# A nanobody against a Massilia DUF4326 domain-containing protein

Target, the DUF4326 domain-containing protein from Massilia: MTSTTTPQRVQLSRKKGWRMPPNTISVARPGKWGNPFSVLPELAPGTPAGRYIAMPTVEEAVAAYRLWLQIDPAGQQVAQQAHASLRGHDLACWCRPGTPCHAQVLIDLVNA

Starting nanobody, numbered sequentially: DVQLVESGGGLVQPGGSLRLSCVASGFFMIFYNLGWVRQAPGKGLEWVSDITSVGYTEYADSVKGRFAISRDNAKNTLYLQMNRLKPEDTAVYYCARHSLVPGGEDDSEPRIAGQGTQVTVSS

Modelled complex:
Amino acid sequence: MTSTTTPQRVQLSRKKGWRMPPNTISVARPGKWGNPFSVLPELAPGTPAGRYIAMPTVEEAVAAYRLWLQIDPAGQQVAQQAHASLRGHDLACWCRPGTPCHAQVLIDLVNA
Amino acid sequence: DVQLVESGGGLVQPGGSLRLSCVASGFFMIFYNLGWVRQAPGKGLEWVSDITSVGYTEYADSVKGRFAISRDNAKNTLYLQMNRLKPEDTAVYYCARHSLVPGGEDDSEPRIAGQGTQVTVSS
Repeated sequence: MTSTTTPQRVQLSRKKGWRMPPNTISVARPGKWGNPFSVLPELAPGTPAGRYIAMPTVEEAVAAYRLWLQIDPAGQQVAQQAHASLRGHDLACWCRPGTPCHAQVLIDLVNA
Repeated sequence: DVQLVESGGGLVQPGGSLRLSCVASGFFMIFYNLGWVRQAPGKGLEWVSDITSVGYTEYADSVKGRFAISRDNAKNTLYLQMNRLKPEDTAVYYCARHSLVPGGEDDSEPRIAGQGTQVTVSS
């Protein structure tokens, strides 16, 4: 008997007793699945330009990630790897429920 | 395959100007931070300038006020306008794409993939 469920976002937590739910993979930074497009302090003057691509808003960072996975050859390689590794799993990230998050981009991509 | 093709170098007198171009293929520039580095004869690579995907620019102190980096994402082309050139600017100039590595890999070094373009500033 096979149960079908729609994979969901899971919020990571540092609270005592919290454990990763079964069938759940972290896609948070730092990690292979982290969003390279970020609003965080890489915008400070003198910040090295190489690790993250600064974006004006979280919405734009998530939109850039979605487009990059679709059209850029490097993004397409990540998308292929994501299909192989992430399909059928819940995906965990630090983002608050209901906010834009690259975890949802990955869920949509690999379970379509 | 990532390719970067630099052009626009040449021989110029001190005080002169050159405009370098770098045409990219194998990726879309709009997603990446880009930059220029140079290598003078017998020396290591020296950072010159960066431009972010959102247009912020930074320059090495030695070129600030004389060089201007710009990008044309529609043409997948990066530029370096070099004014008031000095003999010390003599070098092979390379354009570079900064790494776009999701997550925590320790690979912040810009990628150089082209042959560069020679700039020689001499009387």

All structures and binding effects described here were computed rather than measured.

## Y56L+S99H

Binder Y56 rested against target L43, while binder S99 grazed target G50 and R51. Carrying Y56L+S99H, the binder formed a predicted interaction that roughly matched that of its parent, the starting nanobody, which was retained.

L56 found no lasting partner, H99 only brushed target R51, and binder N33 lost its hydrogen bond to the target A49 backbone. The lost contacts apparently mattered little.

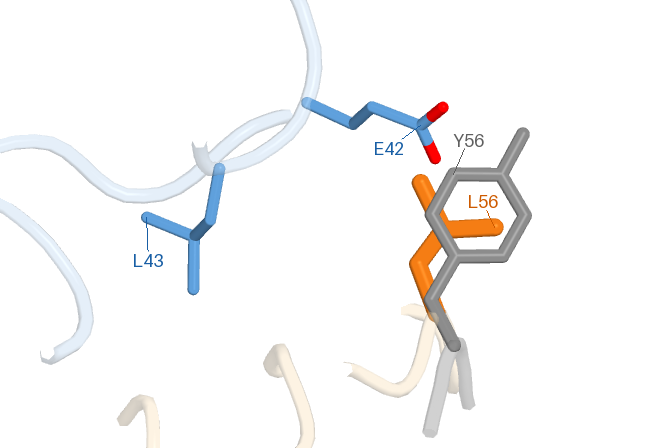
Y56L beside target E42 and L43, with the old side chain gray, the new one orange and target residues blue. Here and below, any dashes link polar atoms that lie close in one sampled model; the description keeps to bonds found in a majority of the models.

## F28N+H98Q

Binder F28 lay against target I71 and hydrogen-bonded through its backbone to target D72; binder H98 contacted target A49 and G50. The predicted effect of F28N+H98Q was negligible, and the parent stayed.

N28 kept the D72 bond and added one to the target I71 backbone, while Q98 bonded to the backbone of target G50 and Y52. These bonds may have offset the lost ring contacts and the losses at binder N33 and Y56.

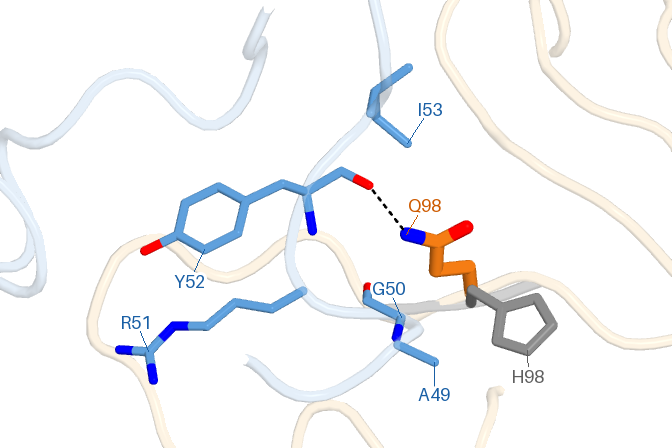
H98Q beside target A49, G50 and Y52.

## Y56W+G103S

Binder Y56 contacted target L43, and binder G103 skimmed target P30, G31, G34 and Y52. The Y56W+G103S design's predicted binding paralleled the parent's, and it was set aside.

W56 preserved the L43 contact, as one aromatic ring replacing another might, while S103 made no persistent contact. Both positions seemed peripheral.

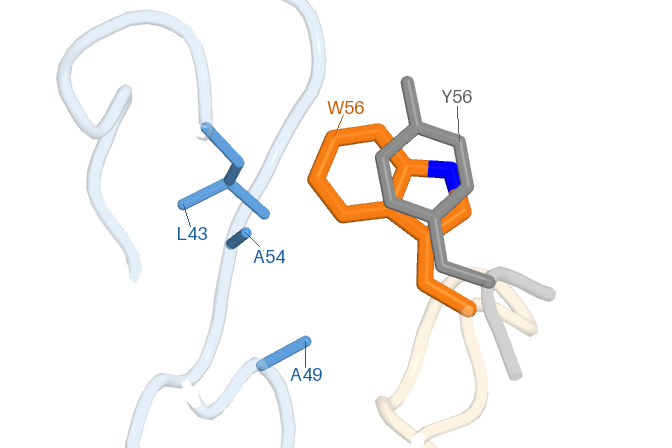
Y56W beside target L43, A49 and A54.

## V54I+G104L

Binder V54 scarcely reached target A54, and the backbone of binder G104 hydrogen-bonded to target R51. In the V54I+G104L design, the modelled interaction was strengthened, and it became the parent.

I54 settled against target A54, and L104 exchanged the R51 bond for contact with target A74 and Q77, on a helix. Binder V101 gained target W68 and V78, and binder P102 gained target R51, although binder N33 and H98 gave up some contacts. Added nonpolar burial probably helped, but neither substitution was tested alone.

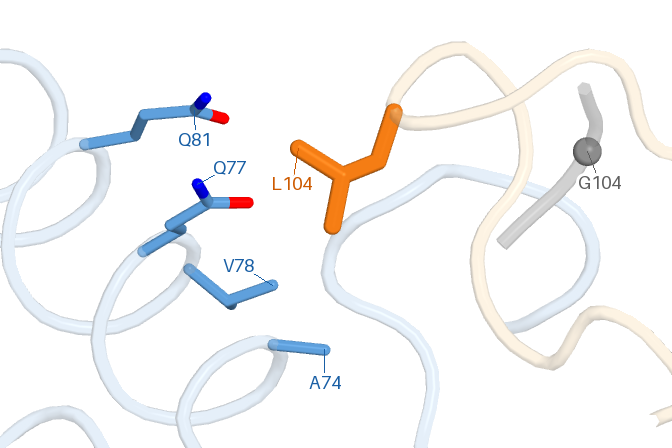
G104L beside target A74, Q77, V78 and Q81, with the old binder superposed on the new pose.

## N33Y+P102E

Binder N33 now hydrogen-bonded to the target Y52 backbone and touched target I53; binder P102 met target K32 and R51. The binder was altered by N33Y+P102E, and its predicted grip was greatly loosened.

No reliable pose emerged. Tyrosine may have crowded the target loop, and any attraction between glutamate and the nearby basic residues was apparently insufficient to rescue the design.

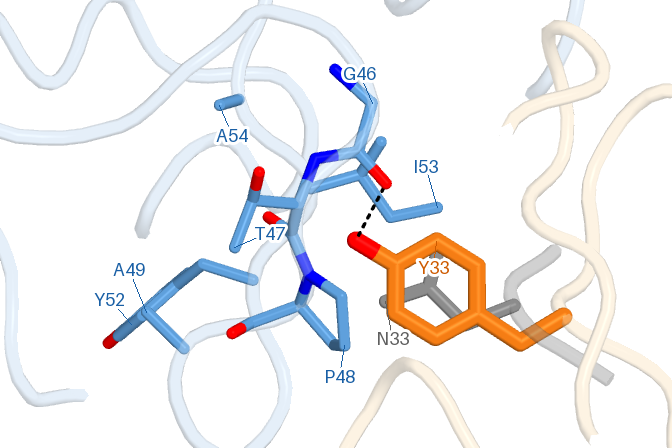
N33Y beside target A49, Y52 and I53.

## F31Y+L100T

Binder F31 nestled among target F37, L67, W68, I71 and D72, and binder L100 against target P36, I53 and W68. Carrying F31Y+L100T, the binder was predicted to interact far more weakly than the parent.

It could not be placed with confidence. Both substitutions brought hydroxyl groups to a largely hydrophobic patch, where shedding their water would probably be costly.

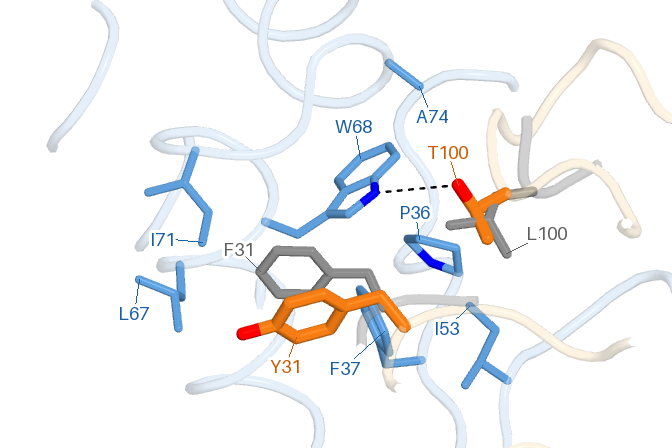
F31Y+L100T among target P36, F37, L67 and W68.

## N33I+V101P

Binder N33 engaged target Y52 and I53, while binder V101 leaned on target W68 and V78. The computed verdict on N33I+V101P was strongly detrimental.

The pose was uncertain. Isoleucine's side chain cannot hydrogen-bond and proline restricts the backbone, so either might have been responsible.

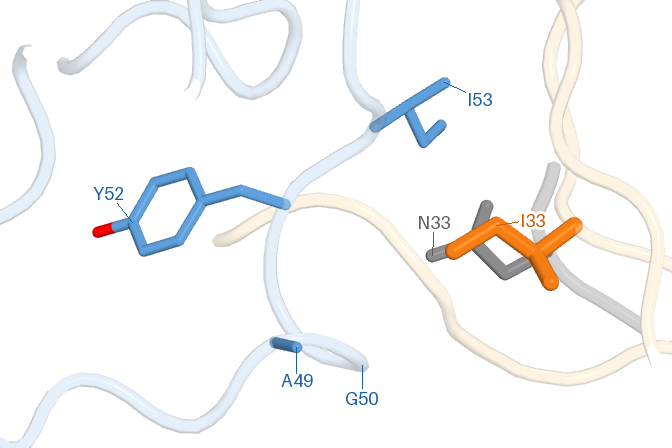
N33I beside target A49, G50, Y52 and I53.

## S99D+L100Q

Binder S99 lightly touched target R51, and binder L100 covered target P36, I53 and W68. The S99D+L100Q design's predicted binding fell far short of the parent's.

No dependable complex was obtained. Like threonine, glutamine made position 100 polar, suggesting a need for hydrophobicity there, though aspartate could also have contributed.

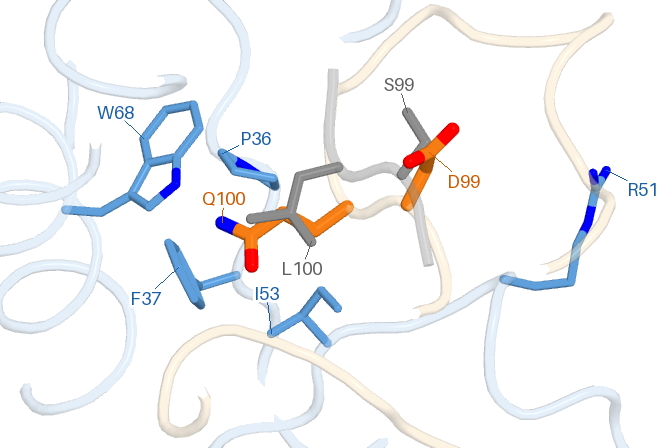
S99D+L100Q beside target P36, R51, I53 and W68.

## F28V+Y32L

Binder F28 contacted target I71 and D72, and binder Y32 hydrogen-bonded to target W68 and D72. In the F28V+Y32L design, the modelled interaction was severely weakened.

New contacts could not be assigned reliably. Since position 28 had tolerated asparagine, loss of the tyrosine's hydrogen bonds was the likelier cause.

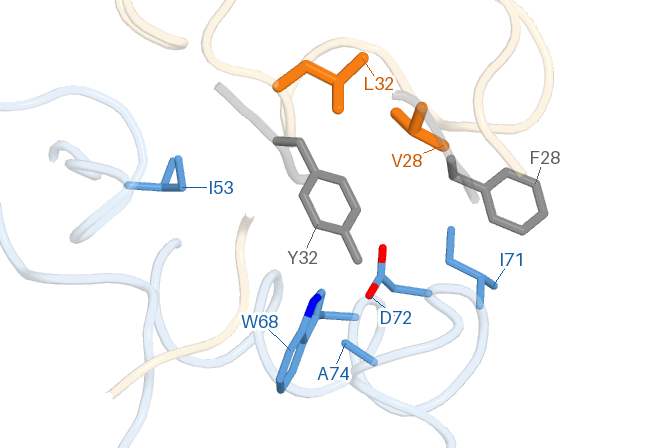
F28V+Y32L beside target W68, I71 and D72.

## Y32P+N33Y

Binder Y32 bonded to target W68 and D72, and its neighbour N33 to the target Y52 backbone. Altering the binder by Y32P+N33Y sharply loosened its expected grip.

No convincing pose was found, plausibly because adjacent polar anchors were replaced together.

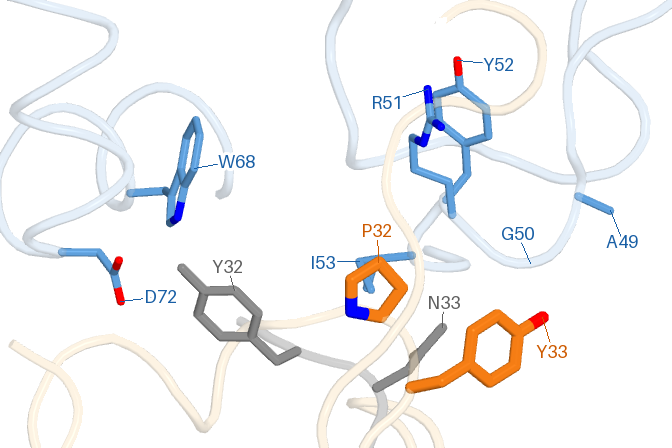
Y32P+N33Y, superposed on the earlier design's pose, beside target Y52, I53, W68 and D72.

## T52V+S53P

Binder T52 had no consistent partner, and binder S53 grazed target I53 and A54. Carrying T52V+S53P, the binder formed a far stronger predicted interaction than the parent and replaced it.

P53 pressed against target I53, while V52 only brushed target L43 and A49. Binder W47, in the framework, gained contact with target G46, T47 and P48. Proline may have stiffened the binder loop and improved its seating, although valine's share could not be separated.

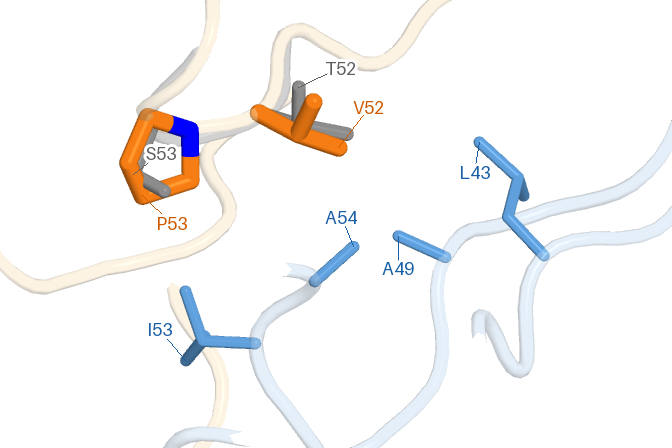
T52V+S53P beside target L43, A49, I53 and A54.

## F27T+L104G

Binder F27 skimmed target D72 and P73, and binder L104 lay against target A74 and Q77. The prediction for F27T+L104G was highly detrimental.

T27 hydrogen-bonded to target D72, and G104 recovered its backbone bond to target R51. The pose shifted: binder V2 met target P73, but binder F28 lost target D72 and binder Y32 lost its bond to target W68. Leucine may have helped hold the parent's orientation, though T27 could also have disturbed it.

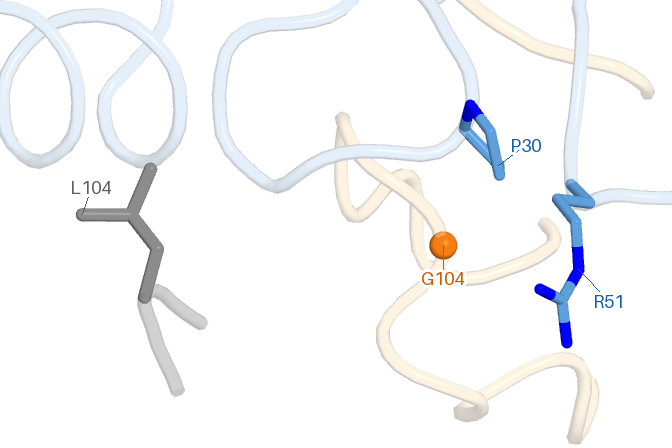
L104G beside target P30 and R51, with the old binder superposed on the new pose.

## G26S+Y32I

Binder G26 just reached target P73, while binder Y32 hydrogen-bonded to target W68 and D72. In predicted binding, G26S+Y32I greatly underperformed the parent.

Its placement was unresolved. Isoleucine, like leucine and proline, lacks the phenolic group, again implicating the loss of Y32.

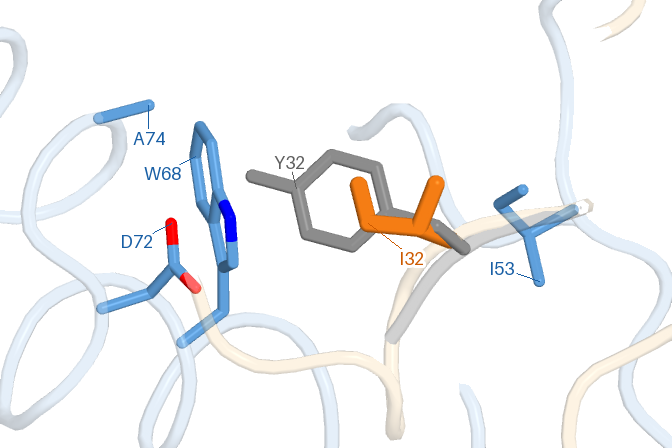
Y32I, superposed on the earlier design's pose, beside target W68 and D72.

## N33L+V52D

In this parent, binder N33 touched target A49 and I53 and bonded to the backbone of target G50 and Y52; binder V52 grazed target L43 and A49. In the N33L+V52D design, the computed interaction was greatly weakened.

L33 only brushed target I53, D52 scarcely reached target A54, and binder W47 lost target G46, T47 and P48. Removing the amide, or adding charge near nonpolar residues, probably released this target loop.

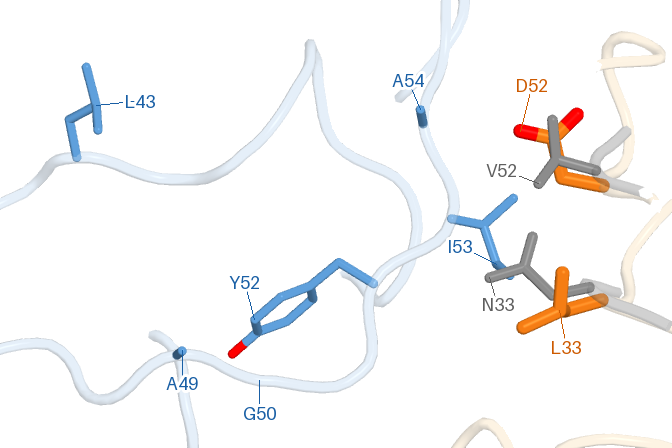
N33L+V52D beside target A49, G50, Y52, I53 and A54.

## N33G+V101I

Binder N33 held the backbone of target G50 and Y52, and binder V101 contacted target K32, W68 and V78. With N33G+V101I, the binder's predicted grip became much looser.

In a shifted pose, G33 grazed target I53 and I101 moved to target P36. Binder W47 lost target G46 and T47, and binder D50 lost its bond to the target A49 backbone. Glycine cannot crowd a site, so missing amide hydrogen bonds offered a better common explanation for position 33 than bulk.

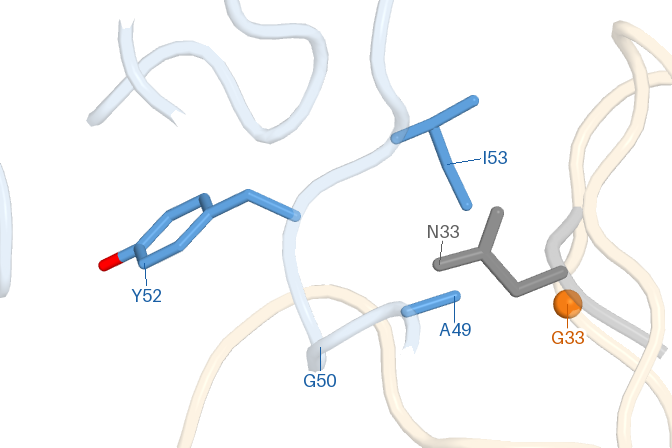
N33G beside target A49, G50, Y52 and I53.

## N33L+P53L

Binder N33 bonded to target G50 and Y52, and binder P53 rested on target I53. Carrying N33L+P53L, the binder formed a far weaker modelled interaction than the parent.

The pose moved, L33 had no stable contact, and L53 reached target M55. Binder W47 again lost its partners, suggesting that its contacts depended on N33 holding the target loop.

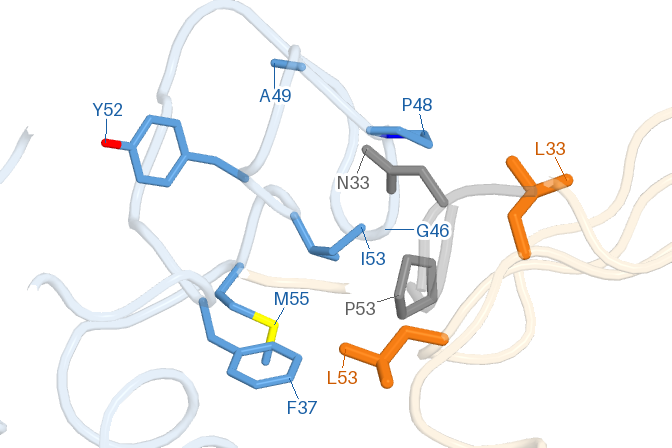
N33L+P53L beside target A49, Y52, I53 and M55.

## L100M+P102T

Binder L100 contacted target P36, I53 and W68, while binder P102 now only skimmed target P30, K32 and R51. The computed verdict on L100M+P102T was essentially neutral, and the parent stayed.

M100 kept leucine's partners and added target F37, and T102 met target W68. Binder S99 and V101 engaged target R51, while binder H98 lost target G50 and R51 and binder V101 left target W68. Methionine probably preserved the hydrophobic fit, with the other changes roughly cancelling.

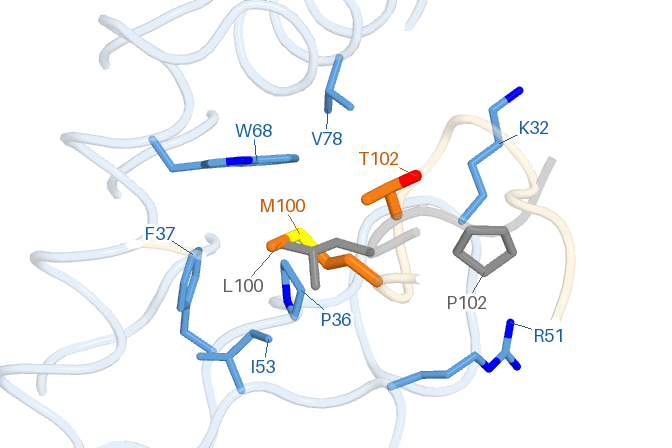
L100M+P102T beside target P36, F37, R51 and W68.

## The final design and what the target favors

The best design, predicted to bind far better than the starting nanobody, carried T52V+S53P+V54I+G104L: DVQLVESGGGLVQPGGSLRLSCVASGFFMIFYNLGWVRQAPGKGLEWVSDIVPIGYTEYADSVKGRFAISRDNAKNTLYLQMNRLKPEDTAVYYCARHSLVPGLEDDSEPRIAGQGTQVTVSS

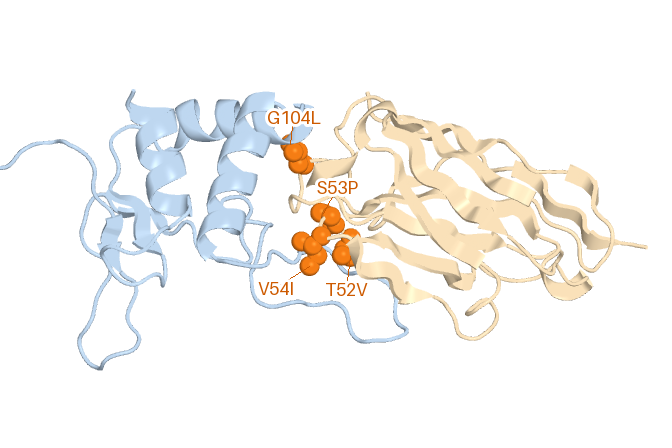
The final complex, with the target pale blue, the binder pale orange and side chains differing from the start as orange spheres.

The predictions favored hydrophobic side chains around target W68, supplied by binder F31, V101 and leucine or methionine at 100. Alongside them, they favored specific polar groups: binder Y32 for target W68 and D72, and binder N33 for the backbone of target G50 and Y52. Binder W47, D50, E58 and H98 lined the same target loop. Predicted gains came with nonpolar residues around this core, binder V52 with P53 and I54 with L104.

Binder positions 28, 56, 98 and 103 tolerated some change. The changes to avoid, according to the predictions, were replacing binder Y32 or N33, adding polarity at 31 or 100, and removing L104 once it was in place. Because substitutions came in pairs, each single-position preference remained an inference, best supported at 32 and 33.